Client: My target is the periplasmic mercury ion-binding protein from Pseudomonadota, and my binder is a nanobody. How does the starting design sit on it?

Target sequence: MKNLILIMSMFISFGVTAAEKTVTLDVPGMFCPTCPITVKKSLINVDGVKDVKVSLKDKTAIVTYEDEAADVEDLTFATENSGYPSTVRK

Starting nanobody: QVQLVQSGGGLVQAGGSLRLSCAASVRVTDDDTMGWYRQAPGKQRELVADILGDEPIIYADSGKGRFTISRDNAKNTVYLQMNRLKPEDTAVYYCHAVFENDDIEEAWGQGTQVTVSS

A model of the two together, with the target as the first chain:
């Protein structure tokens, strides 16, 4: 008798997701090799953020998030509070 | 786990030169940083130089003009060429790398002593 069938039924309820958006933040204050660690931590802790790609080379953070759970002001506030003010790239 | 294997260092007279080397156990890409920190007795660890891909991005004022960071991607190795060494450069030098894969990962070398005598 396999218990795997019972585990599968527990996961059915999570089917509907909000639209995902991706934005690029300019983070001009990232001058140090560990700066990206701080910026990523500040962004990944925002509710609704799903992925963060930080580039020291480009001085950017590319953030994927659920637009019903977060907005871009939540993201720029998070980086500013960590010491790295950012702006949304258009 | 990523290993950073340092070599070089040692005792040198003031005005002399040393070249530090640090090889990563994994492939390093143009999105990854490598660099050097140092810590003198009783002081905080400080950044010396940092390189992203083939481009140096930071030189600390204390070594600017005397120190050159470079990288050999085929060997996953970063170098610090230190010229016109001063007794104030005496410290333990640490290789540092930040890998920007799926999660940002940080690694440190074990450190190597550089001692510059007057």
């Amino acid at each position: 008798m396999k218990n795997l069938i019972l585990i599968m039924s527990m996961f059915i309820s999570f089917g509907v997701t909000a639209a995902e958006k991706t934005v690029t933040l300019d983070v001009p204050g990232m001058f140090c090799p560990t700066c990206p660690i701080t910026v990523k931590k500040s962004l990944i802790n925002v509710d609704g953020v799903k992925d963060v790609k930080v580039s020291l080379k480009d001085k950017t953070a590319i953030v994927t998030y659920e637009d019903e759970a977060a907005d871009v002001e939540d993201l720029t506030f998070a980086t500013e509070n960590s010491g790295y003010p950012s702006t949304v790239r258009k | 786990q990523v290993q950073l294997v340092q070599s070089g260092g040692g005792l040198v007279q003031a005005g002399g030169s040393l070249r530090l080397s640090c090889a990563a156990s994994v492939r390093v890409t143009d999105d990854d940083t490598m660099g050097w920190y140092r810590q003198a007795p009783g002081k905080q660890r400080e950044l010396v130089a940092d390189i992203l891909g083939d481009e140096p991005i930071i030189y600390a004022d204390s070594g600017k003009g005397r120190f050159t960071i470079s990288r050999d991607n085929a060997k996953n190795t970063v170098y610090l060429q230190m010229n016109r060494l001063k007794p104030e450069d005496t410290a333990v030098y640490y290789c540092h790398a930040v890998f920007e894969n799926d999660d940002i990962e940080e690694a440190w070398g074990q450190g190597t002593q550089v001692t510059v005598s007057s």

Consultant: It has no well-defined position on the target. All structures and binding effects here are computed rather than measured, so they may be mistaken. Numbering runs sequentially along each chain, without an antibody scheme, and edits are always to the nanobody.

Client: What does L52W do in CDR2?

Consultant: It is predicted to weaken binding. Neither version settles into a reliable position, so there are no contacts to explain the effect of the bulkier side chain. The starting design remains the running best.

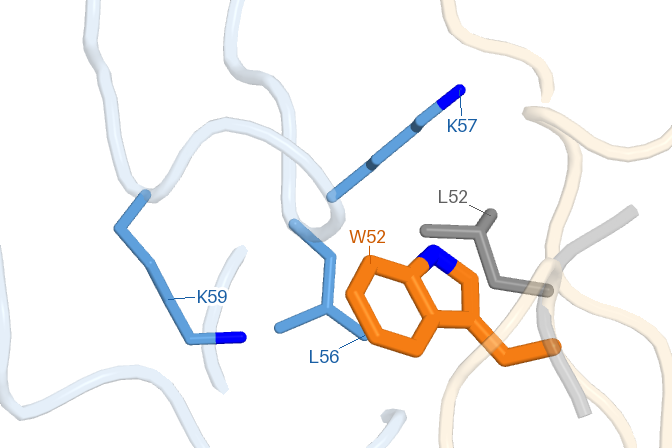
L52W is shown with the old side chain in gray, the new one in orange, and target L56, K57 and K59 in blue. Here and below, any dashes link polar atoms that lie close in one sampled model; a bond that most other predictions lack is treated as absent in the text.

Client: And E100D, in CDR3?

Consultant: Predicted binding is reduced, so E100 stays. Aspartate keeps the charge on a shorter side chain, but with the placement still uncertain, I can't tie the loss to any contact.

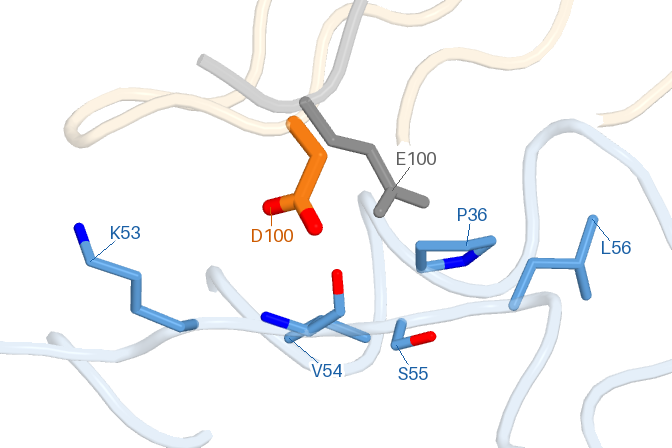
E100D is shown with target P36, K53, V54, S55 and L56.

Client: What about I104L, also in CDR3?

Consultant: This variant is predicted to bind more tightly and becomes the running best. The nanobody now takes a definite position, with L104 against P36, I37 and K40 of a target helix. Leucine is as hydrophobic as isoleucine but branches farther from the backbone, which may fit that surface better.

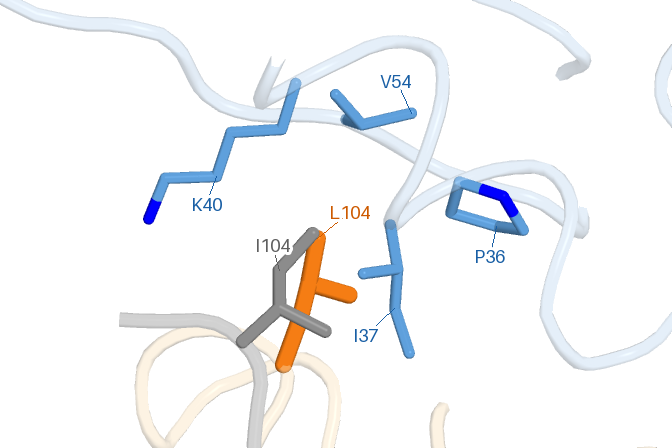
I104L is shown with target P36, I37, K40 and V54.

Client: With L104 in place, how does H96F fare at the base of CDR3?

Consultant: It is predicted to weaken binding. H96 only grazes target P33 and T34, whereas phenylalanine rests against P33. However, nanobody D50 loses its contact with target P33, and I58 its contact with target C32. The larger ring may displace more than it adds, so H96 stays.

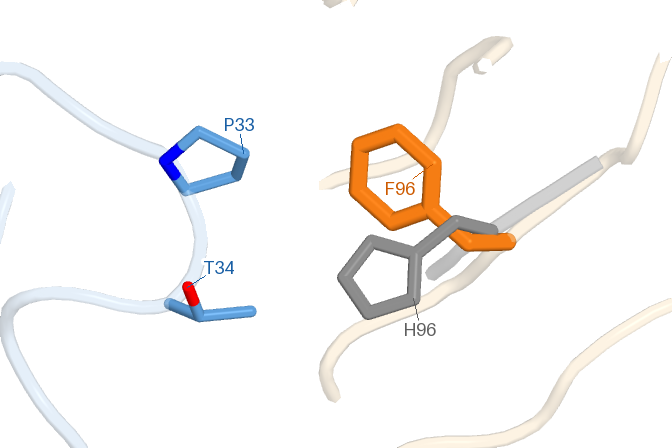
H96F is shown with target P33 and T34.

Client: What happens with D50L in CDR2?

Consultant: Predicted binding is reduced, and the edit is dropped. D50 lies against target P33, but with leucine the nanobody no longer docks reliably. A hydrophobic side chain might seem a natural partner for proline, yet aspartate's size or polarity apparently matters here.

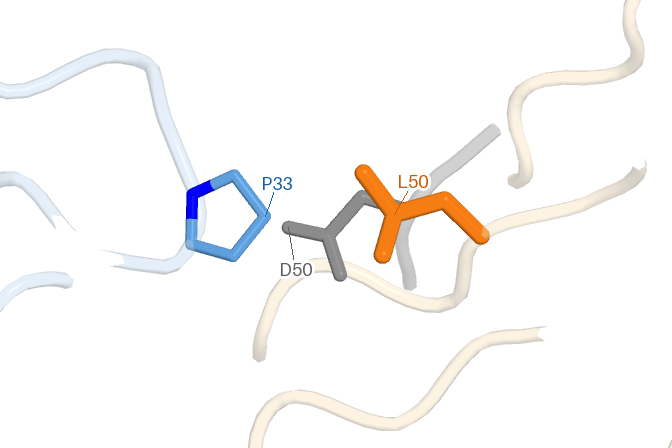
D50L is shown with target P33.

Client: And D103E, in CDR3?

Consultant: Predicted binding is essentially unchanged. D103 forms a salt bridge with target K40, and the longer glutamate reaches target K53 as well. Exposed charges give up favorable interactions with water when they pair, which may explain the lack of gain. The running best keeps D103.

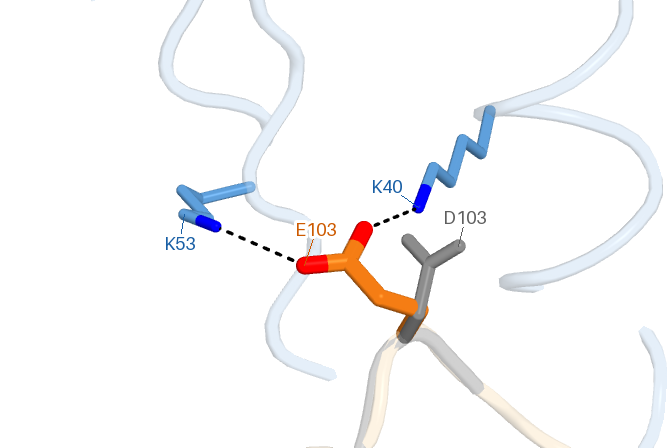
D103E is shown with target K40 and K53.

Client: Does D30S in CDR1 change anything?

Consultant: The variant is predicted to bind about as tightly as the running best. D30 just brushes target K57, and serine makes no lasting contact, so the acidic side chain seems to contribute little. D30 is retained.

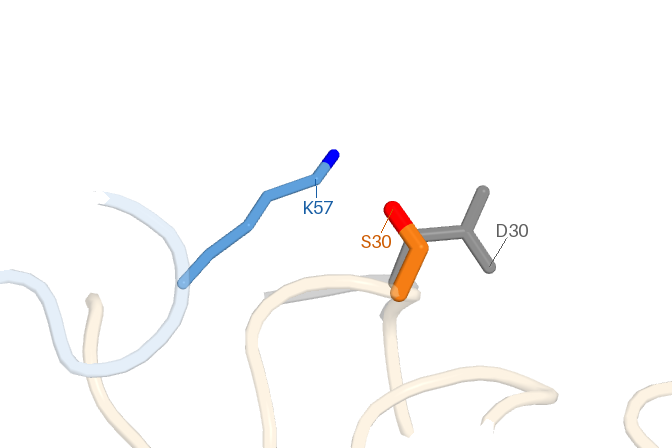
D30S is shown with target K57.

Client: What does E100D do now that L104 is present?

Consultant: It is predicted to weaken binding sharply. E100 lies along target S55 and hydrogen-bonds to the backbone of target L56, while the aspartate variant has no dependable placement. The shorter side chain probably cannot reach that backbone, so glutamate stays.

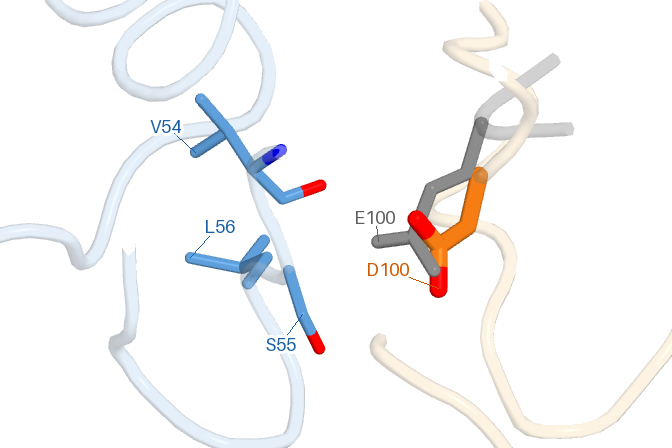
E100D is shown with target V54, S55 and L56.

Client: How about I57F in CDR2?

Consultant: Predicted binding is improved, making I104L/I57F the running best. Isoleucine only skims target F31 and L56, whereas phenylalanine nestles against both and against target C32. The broad ring likely covers this hydrophobic loop surface more fully. Elsewhere, nanobody D30 gains a backbone hydrogen bond to target K57, while I58 loses its close contact with target C32.

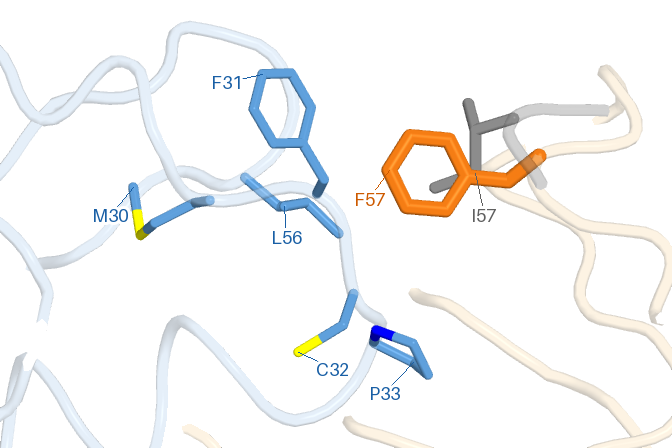
I57F is shown with target M30, F31, C32, P33 and L56.

Client: And E106N, in CDR3?

Consultant: This variant is predicted to bind far more weakly, and E106 stays. Glutamate rests against target I37, which asparagine hardly reaches. A new hydrogen bond from nanobody E100 to the backbone of target S55 does not compensate. Length may be what matters, though the edit also removes a negative charge near a lysine-bearing surface.

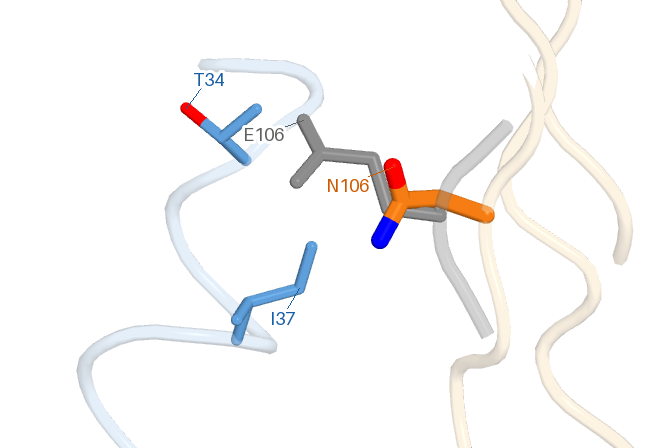
E106N is shown with target T34 and I37.

Client: What does F57L do in CDR2?

Consultant: It is predicted to weaken binding, so F57 is kept. Leucine gives up the ring's contact with target C32 and only grazes target F31 and L56. Nanobody I58 regains target C32, but D30 loses its backbone hydrogen bond. This mirrors isoleucine, suggesting that the site needs the ring's size or flatness as well as hydrophobicity.

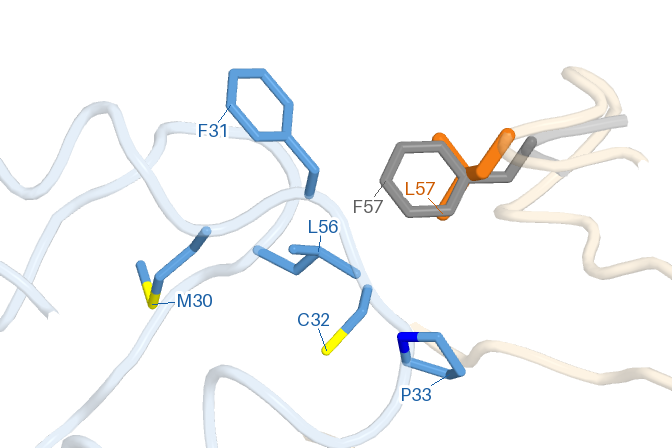
F57L is shown with target M30, F31, C32, P33 and L56.

Client: How does L52I fare in the same loop?

Consultant: Predicted binding is greatly reduced, so L52 stays. Both side chains lie against target L56 and K57, so their own contacts don't explain the loss. The neighbors shift, though: nanobody F57 leaves target C32 and picks up K59, I58 meets target F31, and framework Y37 meets target P33. Branching next to the backbone may nudge the nanobody into a poorer fit.

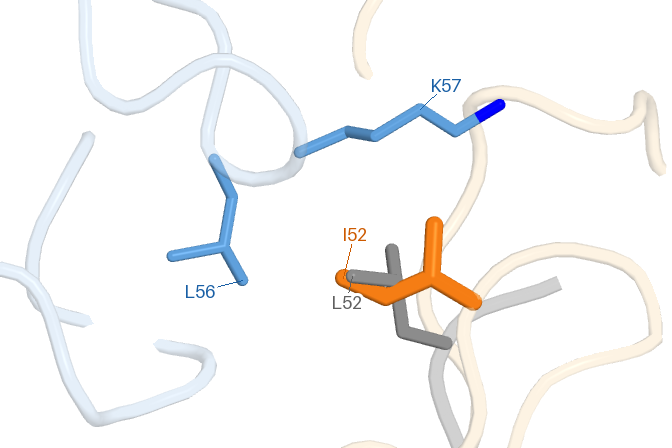
L52I is shown with target L56 and K57.

Client: What about D103N in CDR3?

Consultant: Predicted binding stays about the same, and the running best keeps D103. The salt bridge to target K40 becomes a hydrogen bond, and nanobody I58 gains contact with target C32. Together with the glutamate variant, this suggests that a polar partner for that lysine is enough, charged or not.

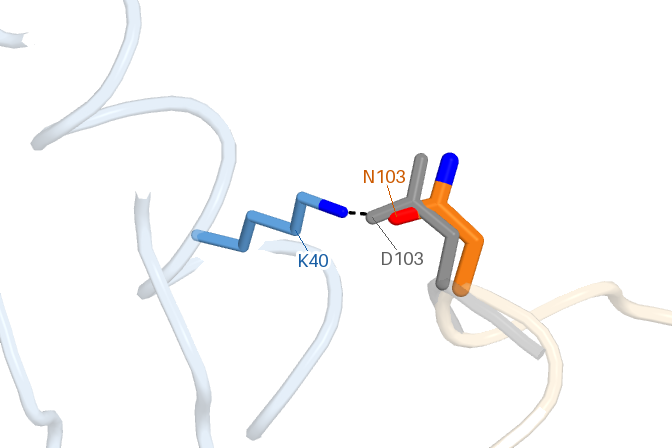
D103N is shown with target K40.

Client: And L52W, with both L104 and F57 present?

Consultant: It is predicted to weaken binding greatly and is not kept. Leucine fits against target L56 and K57, but tryptophan leaves the nanobody without a settled position. Its large ring system probably has too little room there.

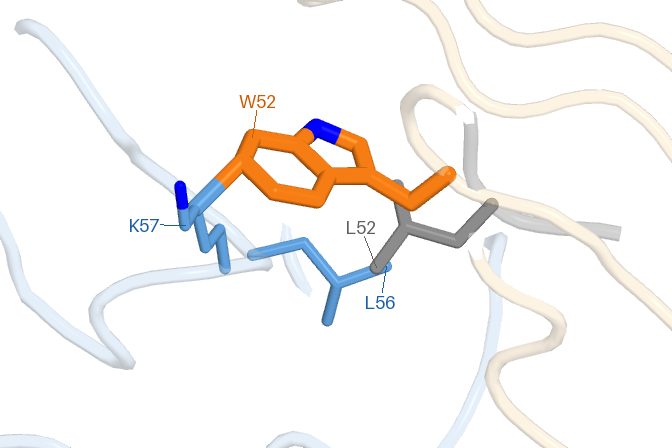
L52W is shown with target L56 and K57.

Client: What happens with I58S in CDR2?

Consultant: The variant is predicted to bind more weakly, so I58 stays. Isoleucine lightly touches target F31, C32 and P33, while serine holds no steady contact. Nanobody V98 gains target P33, but F57 loses target C32. Even a lightly engaged hydrophobic residue may help position its neighbor.

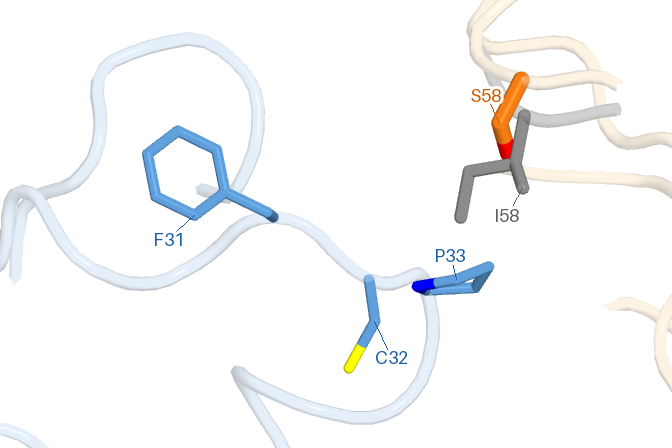
I58S is shown with target F31, C32 and P33.

Client: How about L104V in CDR3?

Consultant: Predicted binding is sharply reduced, and L104 is retained. In the running best, leucine contacts target P36, I37, K40 and V54. Valine keeps the helix contacts but misses V54 on the strand, and nanobody D30 loses its backbone hydrogen bond. Like isoleucine, valine branches next to the backbone, so leucine's shape and reach seem to matter.

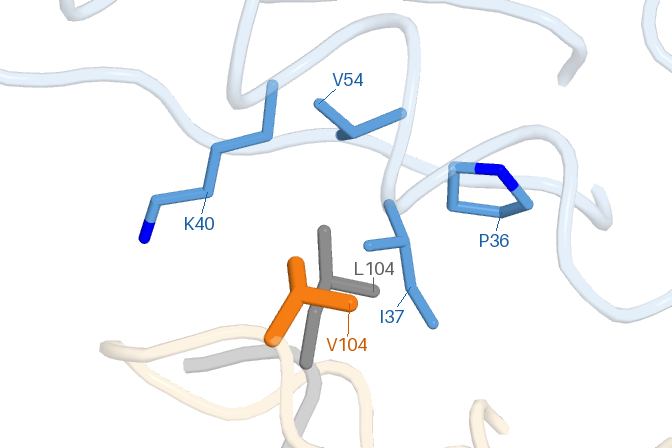
L104V is shown with target P36, I37, K40 and V54.

Client: And T33S, in CDR1?

Consultant: It is predicted to strengthen binding and joins the running best. Threonine presses against target P33, whereas serine only brushes it, and nanobody I58 now rests against that proline. Removing a methyl group may relieve crowding and let CDR2 settle closer.

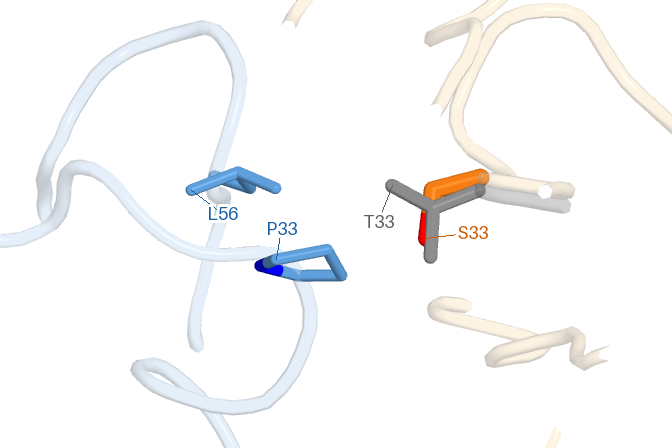
T33S is shown with target P33 and L56.

Client: What does S33K do at that position?

Consultant: This variant is predicted to bind much more weakly, so S33 stays. Serine's light touch on target P33 gives way to an uncertain placement of the whole nanobody. Lysine is probably too long for the space, and its charge may also be unwelcome.

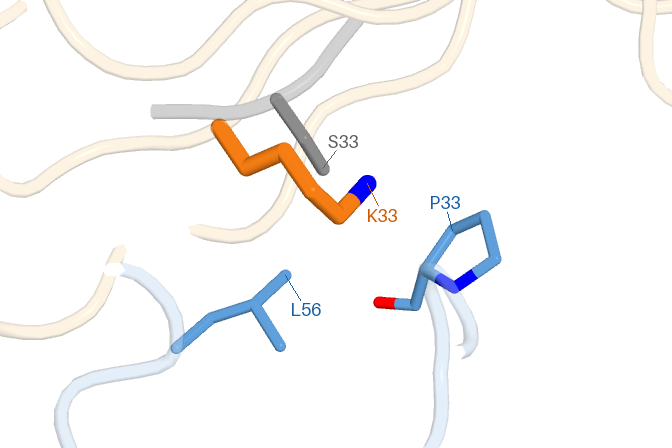
S33K is shown with target P33 and L56.

Client: Which design is best overall?

Consultant: T33S/I57F/I104L, which is predicted to bind much more tightly than the start, although its modelled interface is only moderately certain.

Final nanobody: QVQLVQSGGGLVQAGGSLRLSCAASVRVTDDDSMGWYRQAPGKQRELVADILGDEPFIYADSGKGRFTISRDNAKNTVYLQMNRLKPEDTAVYYCHAVFENDDLEEAWGQGTQVTVSS

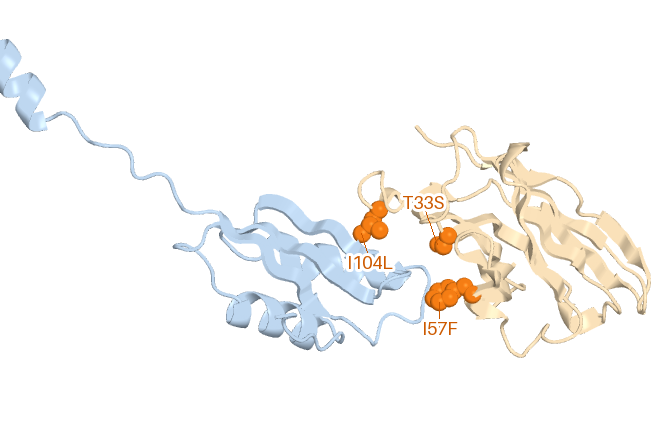
The whole final complex is shown with the target in pale blue, the nanobody in pale orange, and the side chains changed by T33S/I57F/I104L as orange spheres.

Client: So what does this target want from a binder?

Consultant: The predictions favor closely fitted hydrophobic side chains: leucine at 104 between the target's helix and V54, phenylalanine at 57 against target F31, C32 and L56, and leucine at 52 against target L56 and K57. They also favor long glutamates, with E100 reaching the backbone of target L56 and E106 lying beside V98 against target I37.

Around target P33, where the nanobody's L47, D50 and I58 gather, they favor keeping D50, I58 and H96, with a small serine at 33. Position 103 accepts aspartate, glutamate or asparagine opposite target K40. Position 30 tolerated serine before F57 was introduced, and its final hydrogen bond to target K57 involves the backbone.

The edits to avoid, on these predictions, are added bulk at 33, 52 or 96, leucine at 50, and smaller side chains at 57, 58, 100 or 106. The same goes for branching next to the backbone at 52 or 104, where even leucine and isoleucine are not interchangeable.